# Varying a nanobody against a polymerase beta nucleotidyltransferase domain

The target is a polymerase beta nucleotidyltransferase domain-containing protein from Lachnospiraceae.

Target sequence: MRTMQLSELQLPERFAKKLRQDMTYLLSYKDIEIKQIILFGSCARGDCKVTSDLDILLITKESIQRQIRGDIASELEEELDQVRTDVVFYSEPIFEQSDSLFIKQVRKDGIIIYNQEGDGGEYHATK

Starting nanobody, numbered sequentially along the chain: QVQLQESGGGLVQPGGSLRLSCAASGRTSSVVGTSWFRQAPGKEREFVAVAVFLRDFIFYADSVQGRFTVSRDDAKNTVYLQMNSLKPEDTAVYYCAIYIMTPGKGLKEYWGQGTQVTVSA

Predicted structure:
Amino acid sequence: MRTMQLSELQLPERFAKKLRQDMTYLLSYKDIEIKQIILFGSCARGDCKVTSDLDILLITKESIQRQIRGDIASELEEELDQVRTDVVFYSEPIFEQSDSLFIKQVRKDGIIIYNQEGDGGEYHATK
Amino acid sequence: QVQLQESGGGLVQPGGSLRLSCAASGRTSSVVGTSWFRQAPGKEREFVAVAVFLRDFIFYADSVQGRFTVSRDDAKNTVYLQMNSLKPEDTAVYYCAIYIMTPGKGLKEYWGQGTQVTVSA
């Protein structure tokens, strides 16, 4: 699975703008430990169409509470320039163990846009 | 309400430097992030930089990487864009946004009115 900086994704600007807002929201969320954020679906394949949604997989250290998942999903579904973001939640252990058709496809076509172990992959976080 | 005060723009020669400031005033909790955009006459608005301070996660447009730096002063609820090695292509109105996380209401985005930067010989 590839790792790419947001600037490398070559998304149409309205999708890039929405994704930057989503990343800002997610990475500002204080009480969850995010391990990875993975872009998948048509925009990860380079095939964003006018009607496409952004699709992300949020991988956390442990399962997060249903209310928190609901809050995050609702925030990401809010449109910016007619772009919405669908989010799928996995804990790291469940993601690593899963052999579902969905996860196999994500491992094949997904793009890691944030990885805690690389301190964001795009910028070294030292603080 | 949160209001933004932008400053630091102006006219500078190629190779020069400017520091833009974007200060939040009014009732605010801590600024959790910032974005910077620019728009030259007759062009679409262009992404410059975004920073998320909680995880110290910052990235820049390729056109400014290595020349521009985002920072903040938490005590003043102020974010900065340091612009070095300026080129005529950097001439634009620069817009800052700040992000504030409000419990129960999510991420709120507040925009400045823009600051002119002109780079010319």

All structures and changes in binding described here are computed predictions, not measurements.

## V to I at position 52

The binder's V52, in CDR2, rests against T24, L27 and S28 on a target helix. There is reason to expect that changing it to I makes binding neither stronger nor weaker. I52 meets the same residues, so the extra carbon seems to fit without adding much. The starting design stays.

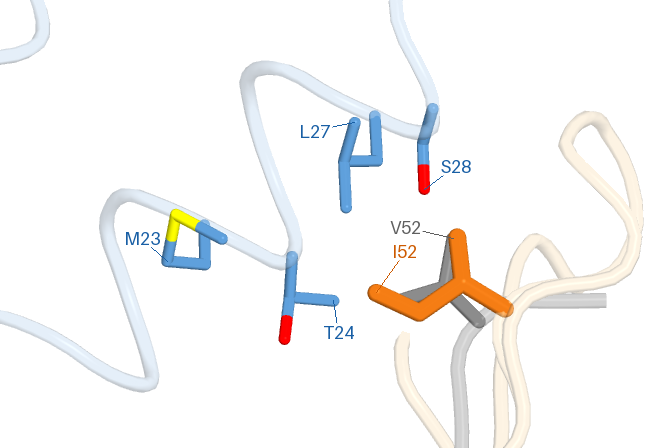
V to I at binder position 52 beside target T24, L27 and S28, with the old side chain gray, the new one orange and target residues blue. In every panel, a dashed line is a polar contact in that particular model; the text goes by what most predictions agree on, which may be fewer bonds.

## R to Y at position 55

In CDR2, the binder's R55 hydrogen-bonds to the target backbone at L27, Y29 and I32 and lies against L27. The R to Y mutation is predicted to compromise affinity. Y55 bonds to the backbone of target I32 and I34, but the binder moves, and its L54 and I58 lose contacts. A rigid ring may fit here only at its neighbors' expense.

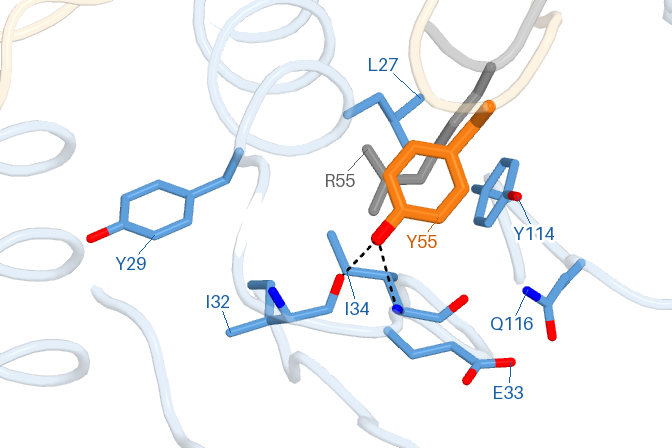
R to Y at binder position 55, with target L27, Y29, I32 and I34.

## R to I at position 55, F to Y at position 59

This variant replaces the binder's backbone-bonding R55 along with F59, which touches target L6. In terms of predicted binding, the pair makes the binder far inferior to the best design so far. No reliable complex emerges. I55 cannot form side-chain hydrogen bonds and Y59 brings a hydroxyl to a hydrophobic contact, so either could be responsible.

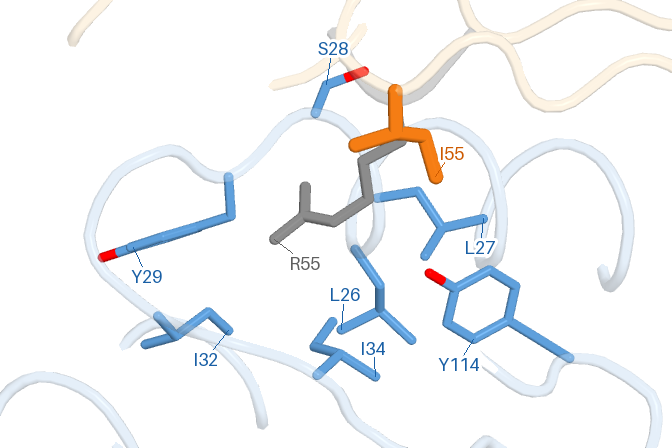
R to I at binder position 55, with target L27, Y29 and I32.

## F to V at position 57, I to T at position 58

In CDR2, the binder's F57 contacts target M23, L27, Y114 and G120, while I58 touches Y123. There is reason to expect that V57 and T58 together make binding stronger. The binder settles differently: V57 meets target L27, Y114 and Y123, T58 grazes H124 and T126, and F59 now reaches L27. Smaller side chains may let this stretch sit more snugly, though neither mutation can be credited alone. Both are carried forward.

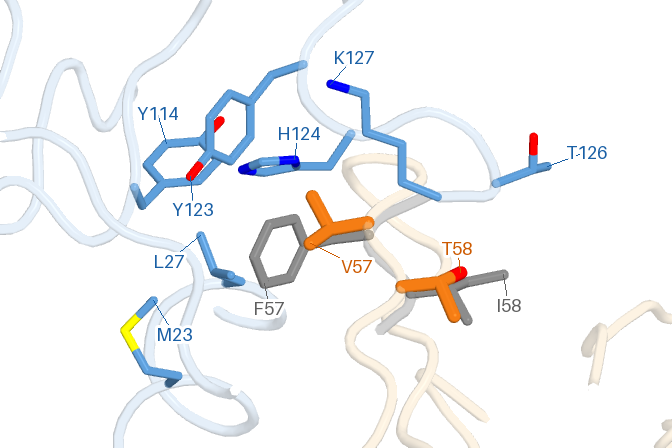
F to V at binder position 57 and I to T at position 58, with target L27, Y114, Y123, H124 and T126.

## R to S at position 55

The binder's R55 still bonds to the target backbone and now lies against I34 as well as L27. The R to S mutation is predicted to spare affinity. The binder repositions, and S55 only brushes target L27 and Y123. Arginine's hydrogen bonds therefore look dispensable in this background, and the earlier trouble with tyrosine may reflect its shape. With no gain, R55 stays.

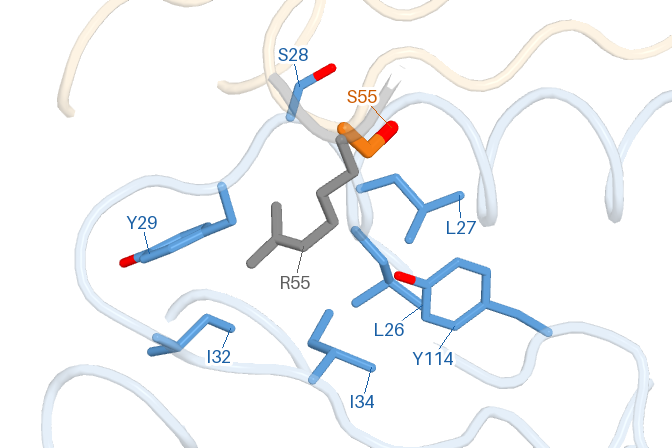
R to S at binder position 55, with target L27, Y29, I32 and I34.

## D to F at position 56, F to I at position 59

The binder's D56 has only glancing contact with target A125, whereas F59 lies against L6, M23 and L27. In terms of predicted binding, F56 and I59 leave the binder on par with the best design so far. F56 forms a backbone hydrogen bond to target T126, and I59 contacts E122 and Y123 instead of the hydrophobic patch. Gains and losses may cancel, and neither mutation is kept.

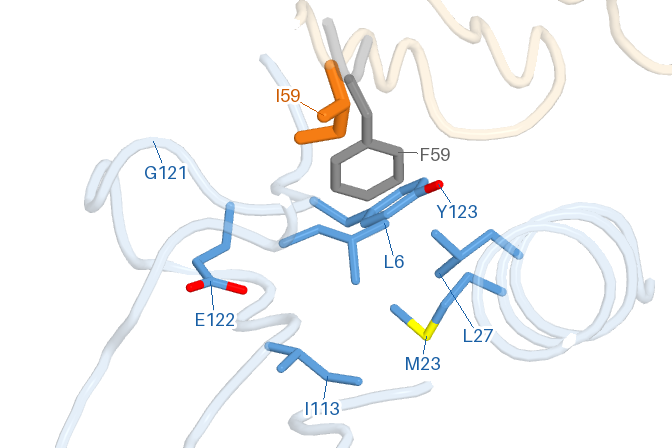
F to I at binder position 59, with target L6, M23, L27, E122 and Y123.

## V to W at position 52, L to Y at position 107

The binder's V52 sits against target T24, L27 and S28, and L107 in CDR3 against T24 and Y25. There is reason to expect that W52 and Y107 make binding much weaker. The prediction finds no dependable arrangement of the two proteins. Both original side chains already reach the helix, so larger rings plausibly crowd it.

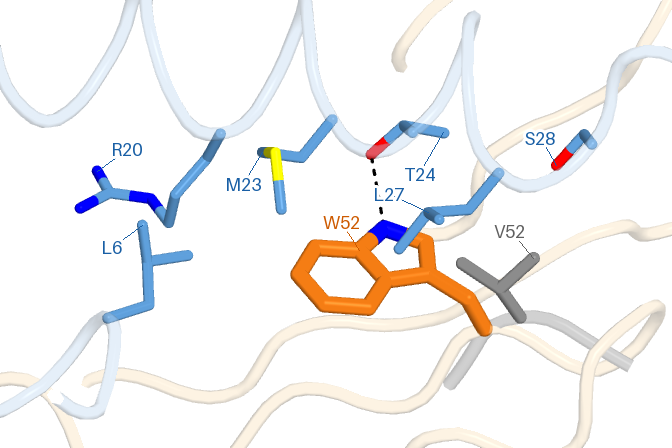
V to W at binder position 52, with target T24, L27 and S28.

## L to T at position 54, F to Y at position 59

The binder's L54, in CDR2, touches target S28 and K30, and F59 covers L6, M23 and L27. The two mutations are predicted to compromise affinity severely. T54 keeps both neighbors and bonds to the backbone of target S28. Y59 contacts L6 and Y123 and bonds to the backbone of S7, but leaves M23 and L27. New hydrogen bonds may not repay lost hydrophobic contact, since polar groups must shed water to form them. Both variants with Y59 fare badly, though neither isolates it.

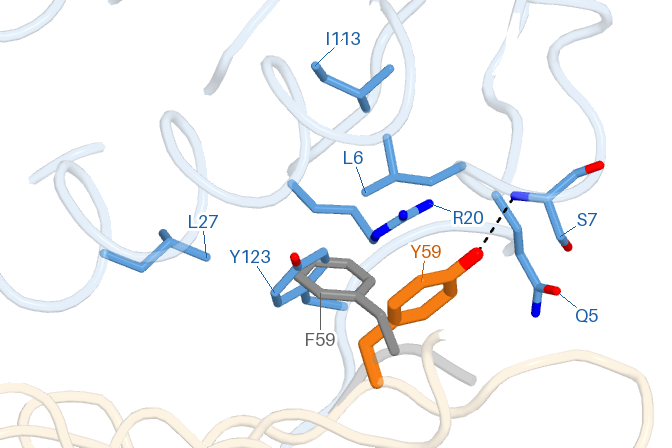
F to Y at binder position 59, with target L6, S7, L27 and Y123.

## M to E at position 101

In CDR3, the binder's M101 lies against target Y25 and S28. In terms of predicted binding, E at this position makes the binder far inferior to the best design so far. No trustworthy complex is obtained. Methionine offers a flexible, nonpolar surface to the tyrosine ring, and partly burying a negative charge there is probably costly.

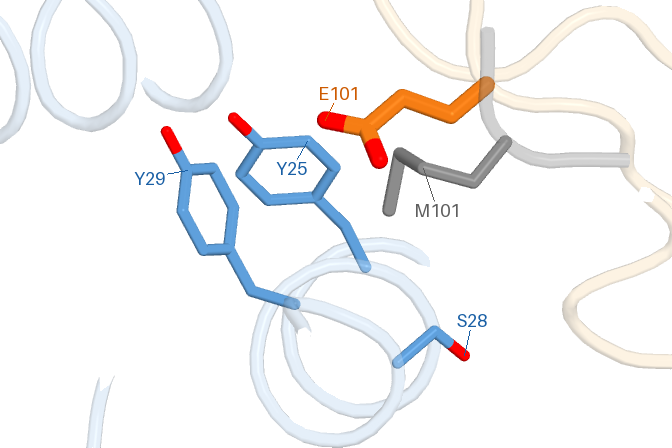
M to E at binder position 101, with target Y25, S28 and Y29.

## V to Y at position 32, Y to W at position 99

The binder's V32, in CDR1, touches target S28, and Y99 in CDR3 touches T24. There is reason to expect that Y32 and W99 make binding much weaker. The binder's placement becomes uncertain. Both mutations add bulk against the same helix face, which may lack room for one or both.

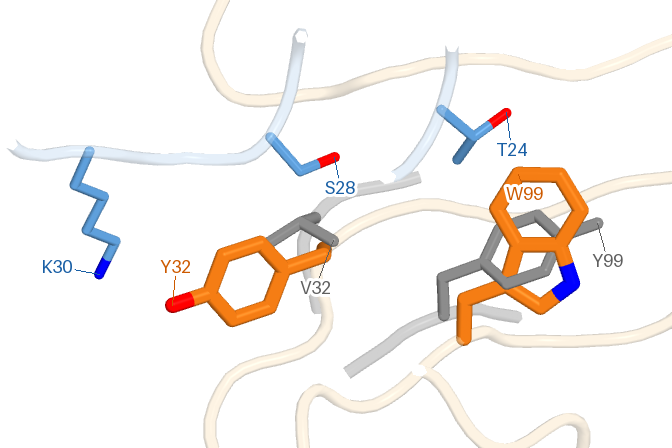
V to Y at binder position 32 and Y to W at position 99, with target T24, S28 and K30.

## V to R at position 52, R to Q at position 55

The binder's V52 faces target T24, L27 and S28, while R55 bonds to the backbone at the end of that helix. These mutations are predicted to compromise affinity severely, and no convincing complex forms. Because position 55 tolerates serine, suspicion falls on the long, charged R52 in a close-fitting site, but Q55 cannot be cleared.

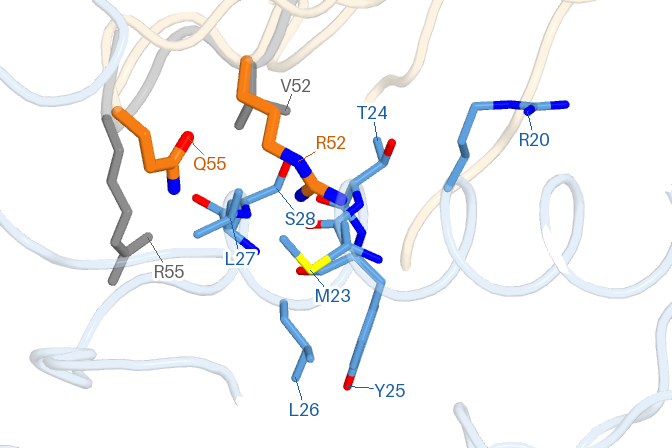
V to R at binder position 52 and R to Q at position 55, overlaid on the earlier design's pose, with target T24, L27 and S28.

## L to W at position 54, L to A at position 107

The binder's L54 contacts target S28 and K30, and L107 contacts T24 and Y25. In terms of predicted binding, W54 and A107 make the binder far inferior to the best design so far. Its position on the target is unresolved. Tryptophan may be too large for one site, while alanine removes most of the hydrophobic surface from the other.

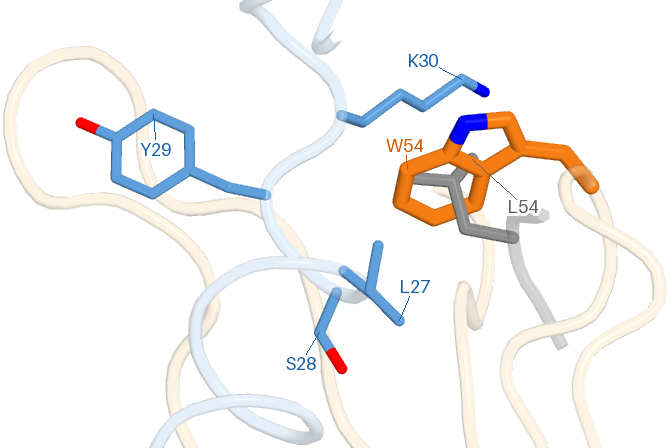
L to W at binder position 54, with target S28, Y29 and K30.

## M to V at position 101, G to Y at position 106

In CDR3, the binder's M101 lies against target Y25 and S28, and G106 skims Y25 and E75. There is reason to expect that V101 and Y106 make binding weaker. V101 only grazes target S28, and Y106 only grazes E75. Valine seems too short to reach Y25, and the new ring finds little to compensate.

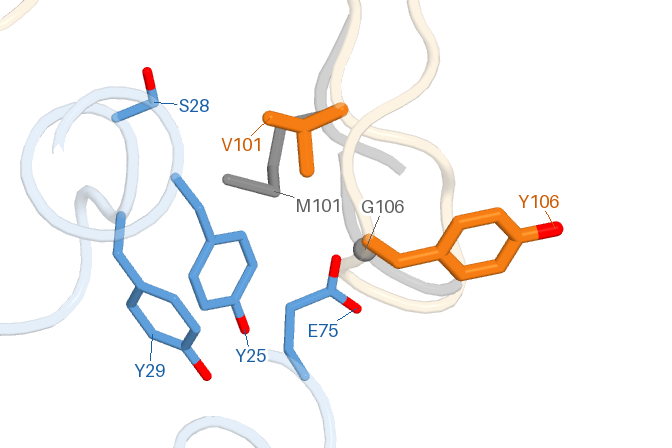
M to V at binder position 101 and G to Y at position 106, with target Y25, S28 and E75.

## G to R at position 106

The binder's G106 has no side chain and makes only faint contact with target Y25 and E75. The G to R mutation is predicted to boost affinity. R106 forms salt bridges with target E75 and E78. The binder's K105 also gains a backbone hydrogen bond to target Y25 and contact with D71. A long, positive side chain appears to suit this acidic patch in a way tyrosine does not. R106 is carried forward.

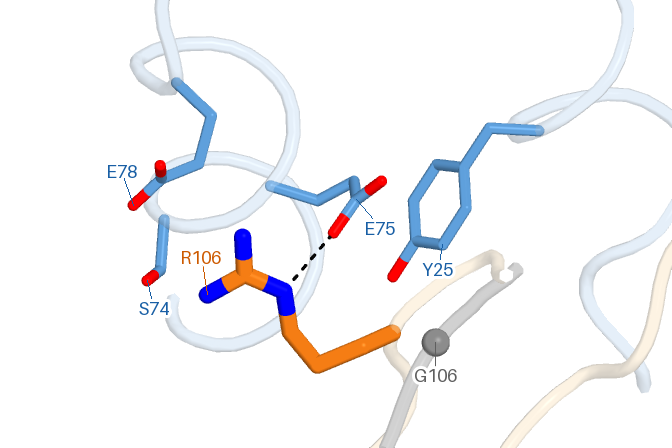
G to R at binder position 106, with target Y25, E75 and E78.

## V to L at position 32, L to Y at position 54

The binder's V32 and L54 both touch target S28. In terms of predicted binding, L32 and Y54 make the binder far inferior to the best design so far. Both still contact S28, and Y54 also reaches target K30, so the contacts do not explain the loss. Crowding around the small serine is one possibility.

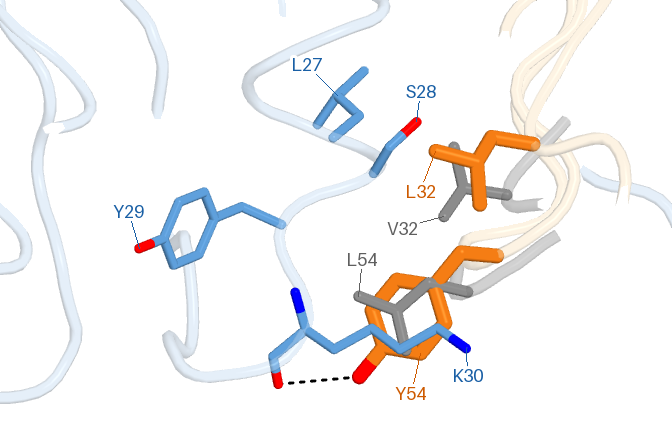
V to L at binder position 32 and L to Y at position 54, with target S28 and K30.

## G to A at position 33, V to I at position 52

The binder's G33, in CDR1, has no consistent target contact, while V52 meets target T24, L27 and S28. There is reason to expect that A33 and I52 make binding stronger. A33 lightly touches T24 and S28, and I52 keeps valine's partners. The added carbons may fill small gaps, and alanine may stiffen the loop. I52 alone was neutral in the starting design, which points to A33 or the combination, although the background has since changed. Both are carried forward.

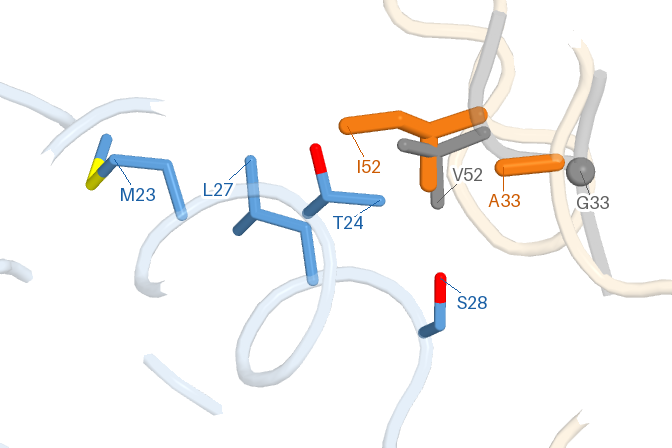
G to A at binder position 33 and V to I at position 52, with target T24, L27 and S28.

## L to D at position 54

The binder's L54 rests against target S28. The L to D mutation is predicted to compromise affinity. D54 forms a salt bridge with target K30 but gives up the S28 contact. A charge pair with a flexible loop lysine is probably worth less than leucine's fit against the helix, so L54 stays.

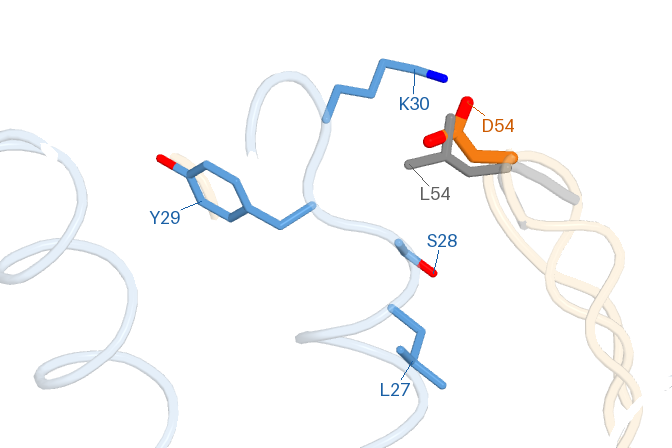
L to D at binder position 54, with target S28 and K30.

## The best design and what the target favors

The best design overall carries A33, I52, V57, T58 and R106, and its predicted binding is far better than that of the starting nanobody.

Final sequence: QVQLQESGGGLVQPGGSLRLSCAASGRTSSVVATSWFRQAPGKEREFVAVAIFLRDVTFYADSVQGRFTVSRDDAKNTVYLQMNSLKPEDTAVYYCAIYIMTPGKRLKEYWGQGTQVTVSA

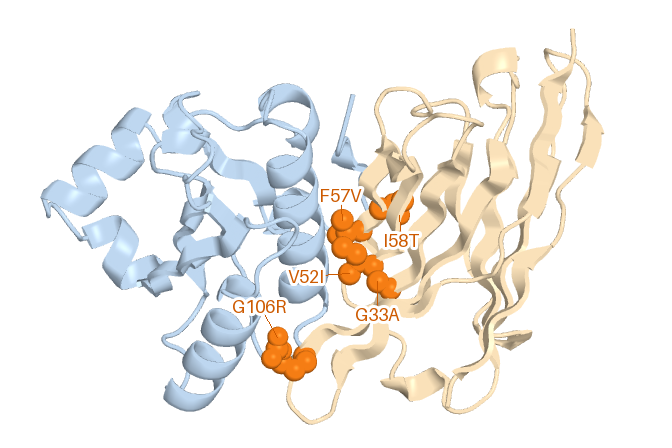
The whole final complex, with the target pale blue, the binder pale orange and side chains that differ from the start as orange spheres.

The confidently modelled interface centers on the target helix bearing T24, Y25, L27 and S28. Here the predictions favor closely fitting, mostly nonpolar binder side chains: V32, A33, I52, L54, Y99, M101 and L107. Position 101 appears to need an uncharged side chain long enough to reach target Y25.

Beside the helix, the predictions favor the smaller V57 and T58 as a pair, with F59 covering target L6, M23 and L27. In the final model, binder D56, T58, Y60, D62 and S63 form backbone hydrogen bonds along the target's C-terminal stretch from G120 to K127. Binder position 55 accepts arginine or serine, but fares worse with tyrosine. On the helix's other flank, the predictions favor arginine at 106, facing target E75 and E78.

The predictions disfavor negative charge at binder positions 54 and 101. They also caution against large rings at 32, 52, 54 and 107, tryptophan at 99, arginine at 52 and tyrosine at 59, although these were tried only in pairs. Overall, they favor preserving the hydrophobic fit on the helix and adding charge where it displaces no existing contact.